A tyrosine on one of the target's helices gives this site its character, offering an aromatic ring for packing and a hydroxyl for hydrogen bonding amid aliphatic and charged side chains. The target is a DUF1642 domain-containing protein from Aneurinibacillus aneurinilyticus, and the binder is a 69-residue helical minibinder.

Target sequence: MSEKVVIPREVAEAIEYLRGNGIYNKYILANSLESYGDTRCNIRQTVFKFAEKDFLTLANAVLNGYTVEQTPEDKVREYFERLRKEAQPSCGNCVEDRVRASVACQAVEFTLNTLGIKIEGVNA

Starting binder: SPHSPEQRELLERLLDALVQLSVEQIERFKSVLKERVAGMSPEERRAVVVAAIEALEADVRATGAEDAD

Structure prediction before any mutation:
Amino acid sequence: MSEKVVIPREVAEAIEYLRGNGIYNKYILANSLESYGDTRCNIRQTVFKFAEKDFLTLANAVLNGYTVEQTPEDKVREYFERLRKEAQPSCGNCVEDRVRASVACQAVEFTLNTLGIKIEGVNA
Amino acid sequence: SPHSPEQRELLERLLDALVQLSVEQIERFKSVLKERVAGMSPEERRAVVVAAIEALEADVRATGAEDAD
Repeated sequence: MSEKVVIPREVAEAIEYLRGNGIYNKYILANSLESYGDTRCNIRQTVFKFAEKDFLTLANAVLNGYTVEQTPEDKVREYFERLRKEAQPSCGNCVEDRVRASVACQAVEFTLNTLGIKIEGVNA
Repeated sequence: SPHSPEQRELLERLLDALVQLSVEQIERFKSVLKERVAGMSPEERRAVVVAAIEALEADVRATGAEDAD
């Protein structure tokens, strides 16, 4: 399998926190099977809860790398930024494609404003 | 501030529909919102948005993305 597994952002942050504290991959995985080692530290509990659901995905992520699952807000921001770029004359798109991109950006912005949702990089 | 699970679901549904739709379908969505939202309370606006998103999803299912690609 050539592409990396996808894991939640909080799991990725927990893995990197443990690595930053000098914990080797094999201990990240071995300790992920213990439910009671550190109730005051959400880091190990986060990894344990994910391992309980899908240990093979955790192991793959730790050993082979991972990508972070995007939140809906992240997806909206990325979509909006791509379309805003596509709407600019400098990107080389034809007028019809630039209009479509602009219309899609407006739809996103209007929907967010109507719902009272604020997303940094879009309508915040 | 973090969004509610309901708001996050609506955002995902909106994006899933928008990437599959033509300019004309997106313009129609915008027009419905603009016409319906004016003068409404926030609660009524949310209901209109939900209904509009449901209509977009129905368009995706009925026309089939097969004609787009």

Structures and binding changes alike reflect a model's prediction of each variant's interface, not measurements. Each variant is made from, and compared with, the best design so far, called the reference.

Initially, the binder's first helix lies along target residues P72, K75, V76 and the tyrosine, Y79. Its second follows the target helix from R100 to T114, and its third meets target T114 and L115. All mutations are in the binder.

## Variant 1: Q7H and L14H

The predicted affinity with Q7H and L14H shows a steep decline from the reference. In the first helix, Q7 rests against target I117 and L14 against target T111, but the variant cannot be placed reliably. A polar ring may suit the leucine's position poorly, though either histidine could be responsible.

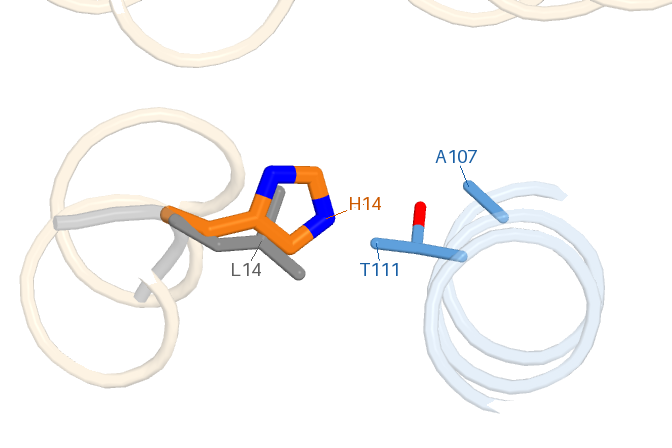
L14H is shown beside target A107 and T111, with the old side chain gray, the new one orange and target residues blue. The close-ups each come from a single predicted structure, whose polar contacts are dashed; the text follows the consensus of the predictions, so the two can differ.

## Variant 2: L11V and F29L

Once L11V and F29L are made, the modelled interaction is severely undermined. L11 reaches from the first helix to target V76 and I117, while F29 in the second covers target A107. Both replacements remove hydrophobic bulk, which may explain why no dependable binding geometry emerges.

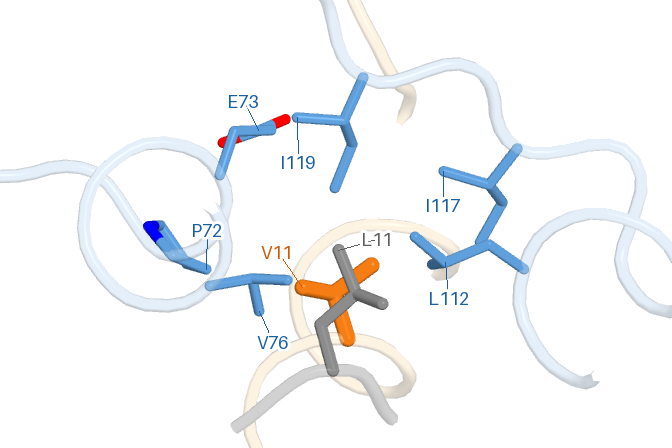
L11V is shown with target V76, L112 and I117.

## Variant 3: L11V and L33F

By the model's reckoning, the variant with L11V and L33F is a far weaker binder than the reference. The second mutation puts a bulky ring where L33 meets target F110, and the binder's placement becomes uncertain. The recurrence of L11V suggests that position 11 needs leucine's reach, although neither variant isolates it.

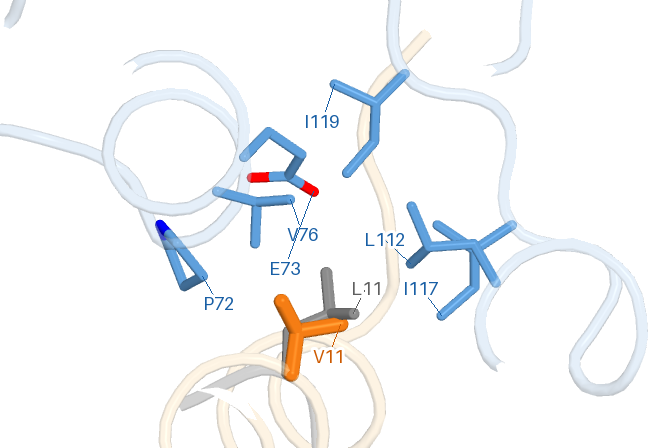
L11V is shown among target P72, E73, V76 and I117.

## Variant 4: H3L and K30R

Computed affinity with H3L and K30R shows no real departure from the reference, which is retained. In the opening loop, leucine keeps histidine's packing against target E73 and I117 but cannot hydrogen-bond to E73. In the second helix, arginine reproduces lysine's hydrogen bond to target Q106 and its packing on Q106 and A107. Binder R8 also loses its salt bridge to target E73, with no evident net cost.

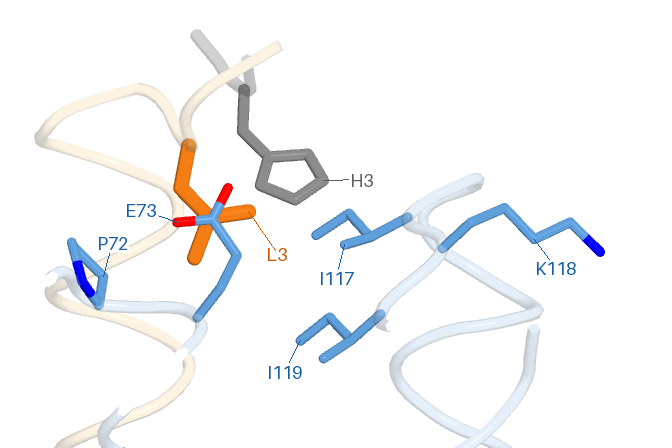
H3L is shown near target E73, I117 and K118.

## Variant 5: L15M and F29I

Once L15M and F29I are made, the predicted interaction is greatly weakened. L15 sits among target K75, V76 and Y79, and F29 against target A107; their replacements leave no trustworthy complex to inspect. Methionine's length may be awkward here, or losing the ring at 29 may be costly, as is also possible in variant 2.

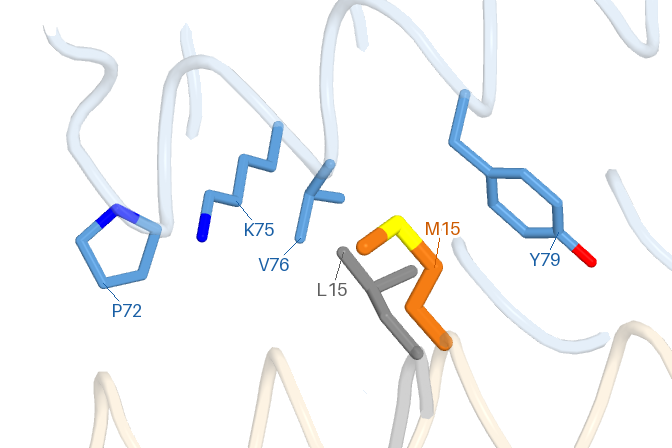
L15M is shown with target K75, V76 and Y79.

## Variant 6: L18P and K34V

The model rates the variant with L18P and K34V a much weaker binder. In the reference, L18 leans on target Y79 and K34 on target F110, whereas the variant finds no convincing position. Proline lacks the amide hydrogen that helical bonding needs, so distortion of the first helix is a plausible cause.

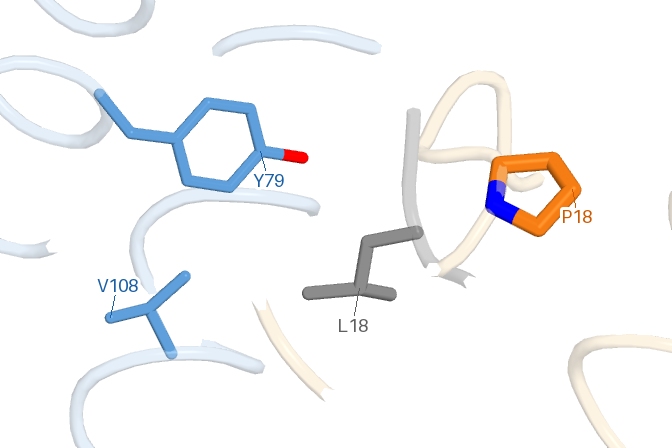
L18P is shown beside target Y79 and V108.

## Variant 7: L11G and E12L

Expected affinity with L11G and E12L falls far below the reference. Glycine removes the side chain that meets target V76 and I117, while leucine removes the charge that pairs with target K75. The new contacts cannot be determined, but the result again fits a need for leucine at 11.

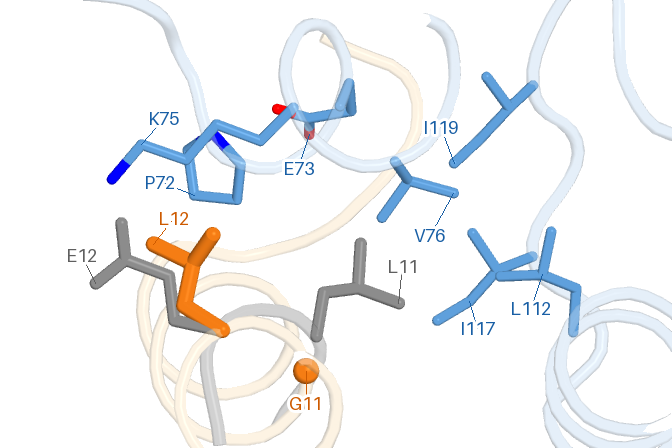
L11G and E12L are laid onto the reference's pose, near target P72, K75, V76 and I117.

## Variant 8: V19A and A52G

Once V19A and A52G are made, the modelled interaction is strengthened, and this variant becomes the reference. At the end of the first helix, V19 packs against target Y79; A19 instead makes a backbone hydrogen bond to target R100. Binder V23 also gains contact with target V99. The smaller side chain may let the backbone settle closer. Position 52, in the third helix, has no persistent target contact before or after, but an indirect contribution remains possible.

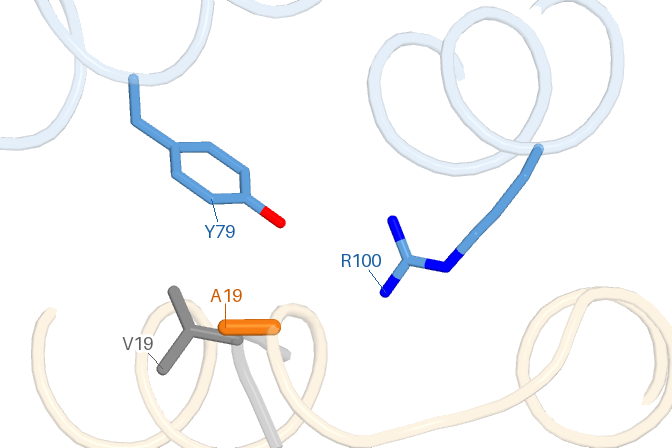
V19A is shown with target Y79 and R100.

## Variant 9: Q20S and K34M

By the model's reckoning, Q20S with K34M gives a weaker binder than the new reference. Either residue at 20 only grazes target R100, methionine keeps lysine's contact with target F110, and binder L33 gains contact with target T111. These contacts do not explain the decline.

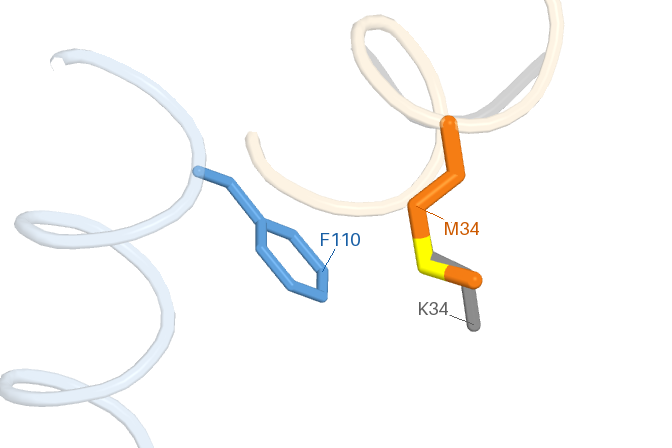
K34M is shown beside target F110.

## Variant 10: L18M

Predicted affinity with L18M declines from the reference. Leucine now spans target Y79 and A107, while methionine keeps Y79 and the backbone hydrogen bond to target R100 but loses A107. Nearby, binder L15 loses contact with target K75. Leucine's branched tip probably fills the space between the target helices better than an unbranched chain.

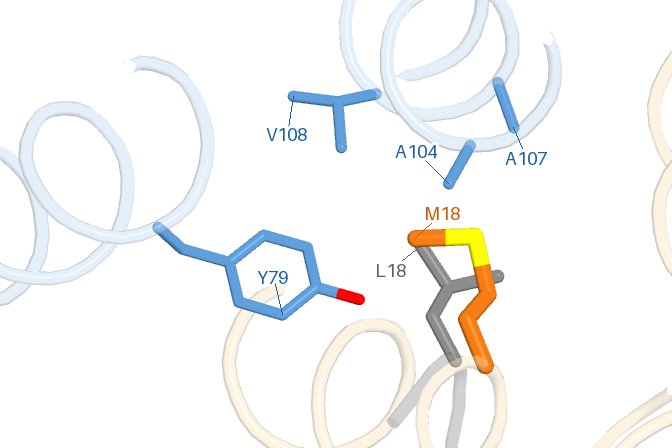
L18M is shown among target Y79, A104, A107 and V108.

## Variant 11: I26V

Once I26V is made, the computed interaction is sharply undermined. From the second helix, isoleucine touches target V103 and A104, but valine reaches only V103. Target alanine's small side chain probably leaves a recess that the binder must fill, making one missing carbon expensive.

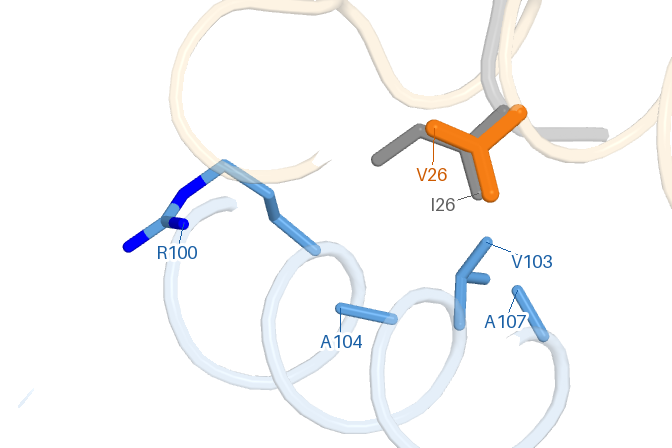
I26V is shown with target R100, V103, A104 and A107.

## Variant 12: V23A and R46Q

The model judges the variant with V23A and R46Q a stronger binder, and both mutations are carried forward. At the start of the second helix, A23 keeps valine's contact with target R100 but gives up V99, and binder E27 leaves target V103. In the third helix, Q46 rests on target L115 as arginine does in the reference. The contacts offer no clear explanation; alanine's preference for helices or the removal of a positive charge could contribute.

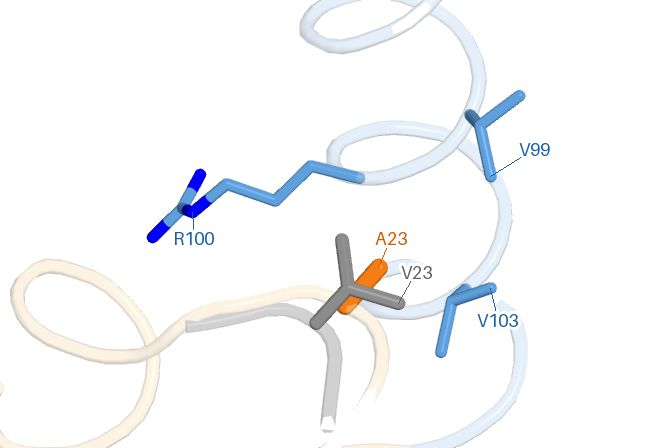
V23A is shown near target V99, R100 and V103.

## Variant 13: K34S

Expected affinity with K34S is about level with the reference, and the mutation is not kept. Serine, like lysine, touches target F110. Neither a long chain nor a positive charge seems necessary at this second-helix position.

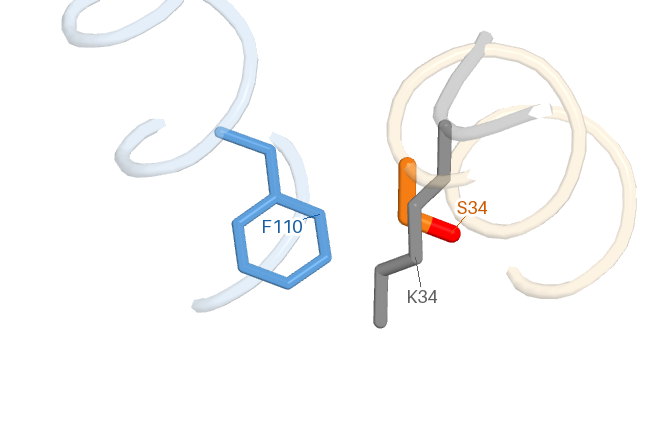
K34S is shown next to target F110.

## Variant 14: L15V

Once L15V is made, the predicted interaction is strengthened, giving a new reference. Valine keeps leucine's contacts with target K75, V76 and Y79, while binder L11 loses one with target L112. With no new partners, the gain may come from fit: a compact hydrophobic group could sit more comfortably here, consistent with the poor result for the variant containing L15M.

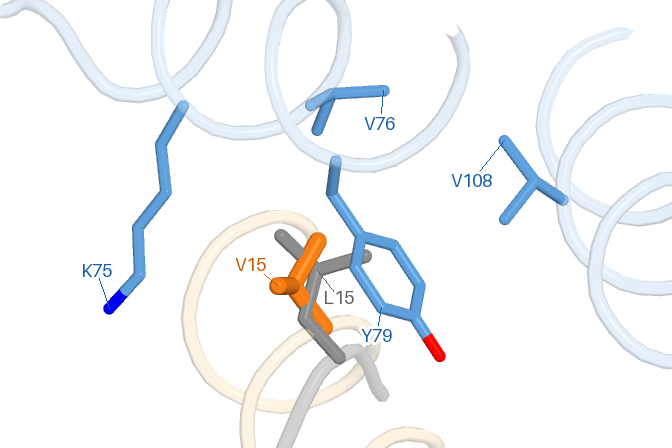
L15V is shown among target K75, V76, Y79 and V108.

## Variant 15: L18Q and L33Q

By the model's reckoning, L18Q with L33Q makes a weaker binder than the reference. Q18 gains hydrogen bonds to target Y79 and the backbone of A104, and its packing shifts from A107 to A104. Binder A19 loses its backbone bond to Y79, while Q33 still meets target F110. The new bonds may not repay the cost of stripping water from polar amides, though the loss cannot be assigned to either mutation alone.

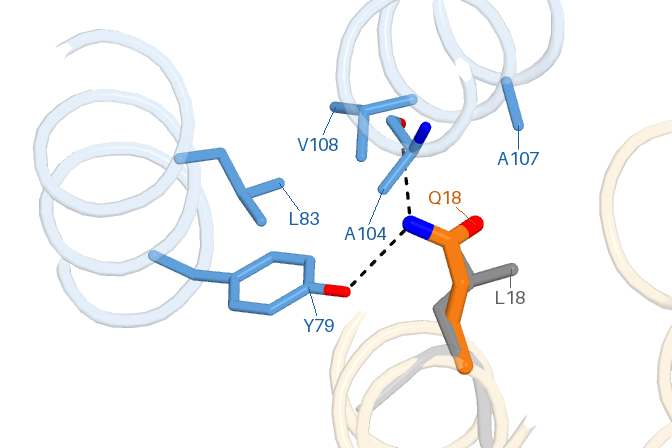
L18Q is shown with target Y79, A104 and A107.

## Variant 16: R8E and V15G

Computed affinity with R8E and V15G drops far below the reference. Reversing the charge at 8 ends the salt bridge with target E73 and may introduce repulsion. Glycine at 15 abandons target K75 and V76 and only brushes Y79, and binder residues 18, 19 and 21 lose their backbone bonds to target R100. An empty space and a more flexible first helix may both contribute.

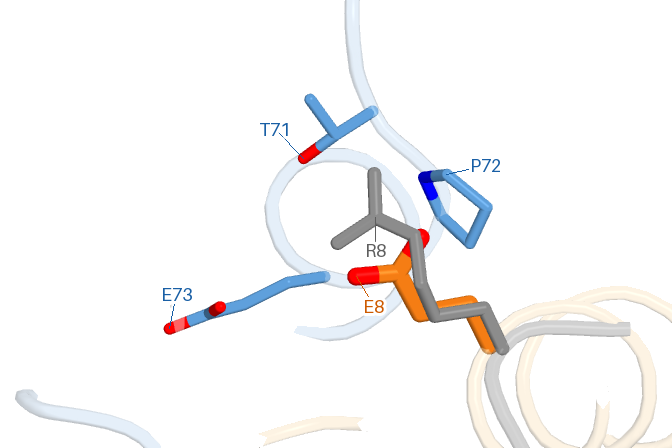
R8E is shown beside target T71, P72 and E73.

## Variant 17: H3L and K34A

Once H3L and K34A are made, the modelled interaction is essentially preserved, and the reference stands. L3 again packs against target E73 and I117 without histidine's hydrogen bond, and A34 still touches target F110. Binder L18 loses its backbone bond to target R100, yet both mutated positions appear tolerant.

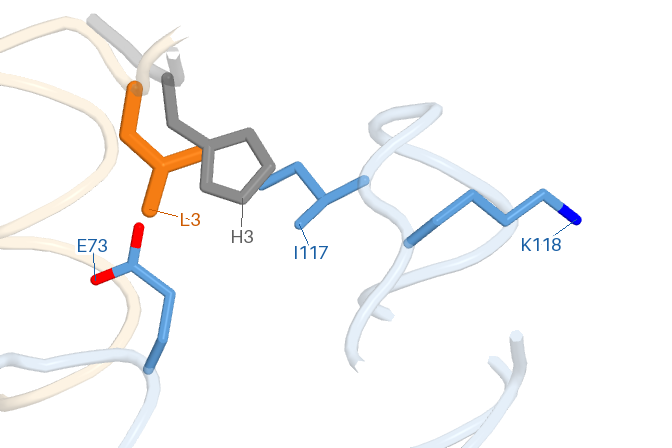
H3L is shown with target E73, I117 and K118.

## The resulting design

The best design is variant 14, which carries L15V, V19A, V23A, R46Q and A52G. Its interface is confidently modelled, and it is predicted to bind far better than the starting design.

Final binder: SPHSPEQRELLERLVDALAQLSAEQIERFKSVLKERVAGMSPEERQAVVVAGIEALEADVRATGAEDAD

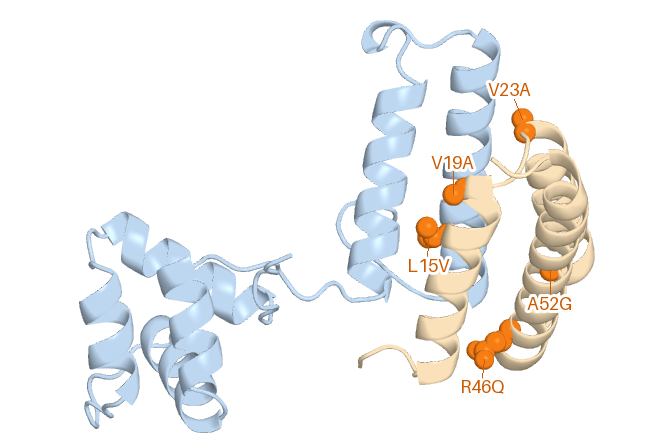
The final complex is shown with the target pale blue, the binder pale orange and the side chains that differ from the start as orange spheres.

## What this target wants

The predictions favor hydrophobic side chains closely matched to the space available. The clearest evidence, from single mutations, supports binder isoleucine at 26 against target V103 and A104, leucine at 18 between target Y79 and A107, and valine at 15 against target K75, V76 and Y79. Paired mutations suggest, less firmly, keeping binder L11, L14, F29 and L33, along with R8 opposite target E73.

Around the turn between the binder's first two helices, the favored design has alanines at 19 and 23 and offers backbone hydrogen bonds to target R100, although each alanine arrives with another mutation. Binder positions 3 and 34 allow some freedom, and 30 appears to accept lysine or arginine beside target Q106. The predictions argue against shortening 11 or 26, replacing interface leucines with polar residues, and putting glycine or proline in the binding face of the first helix.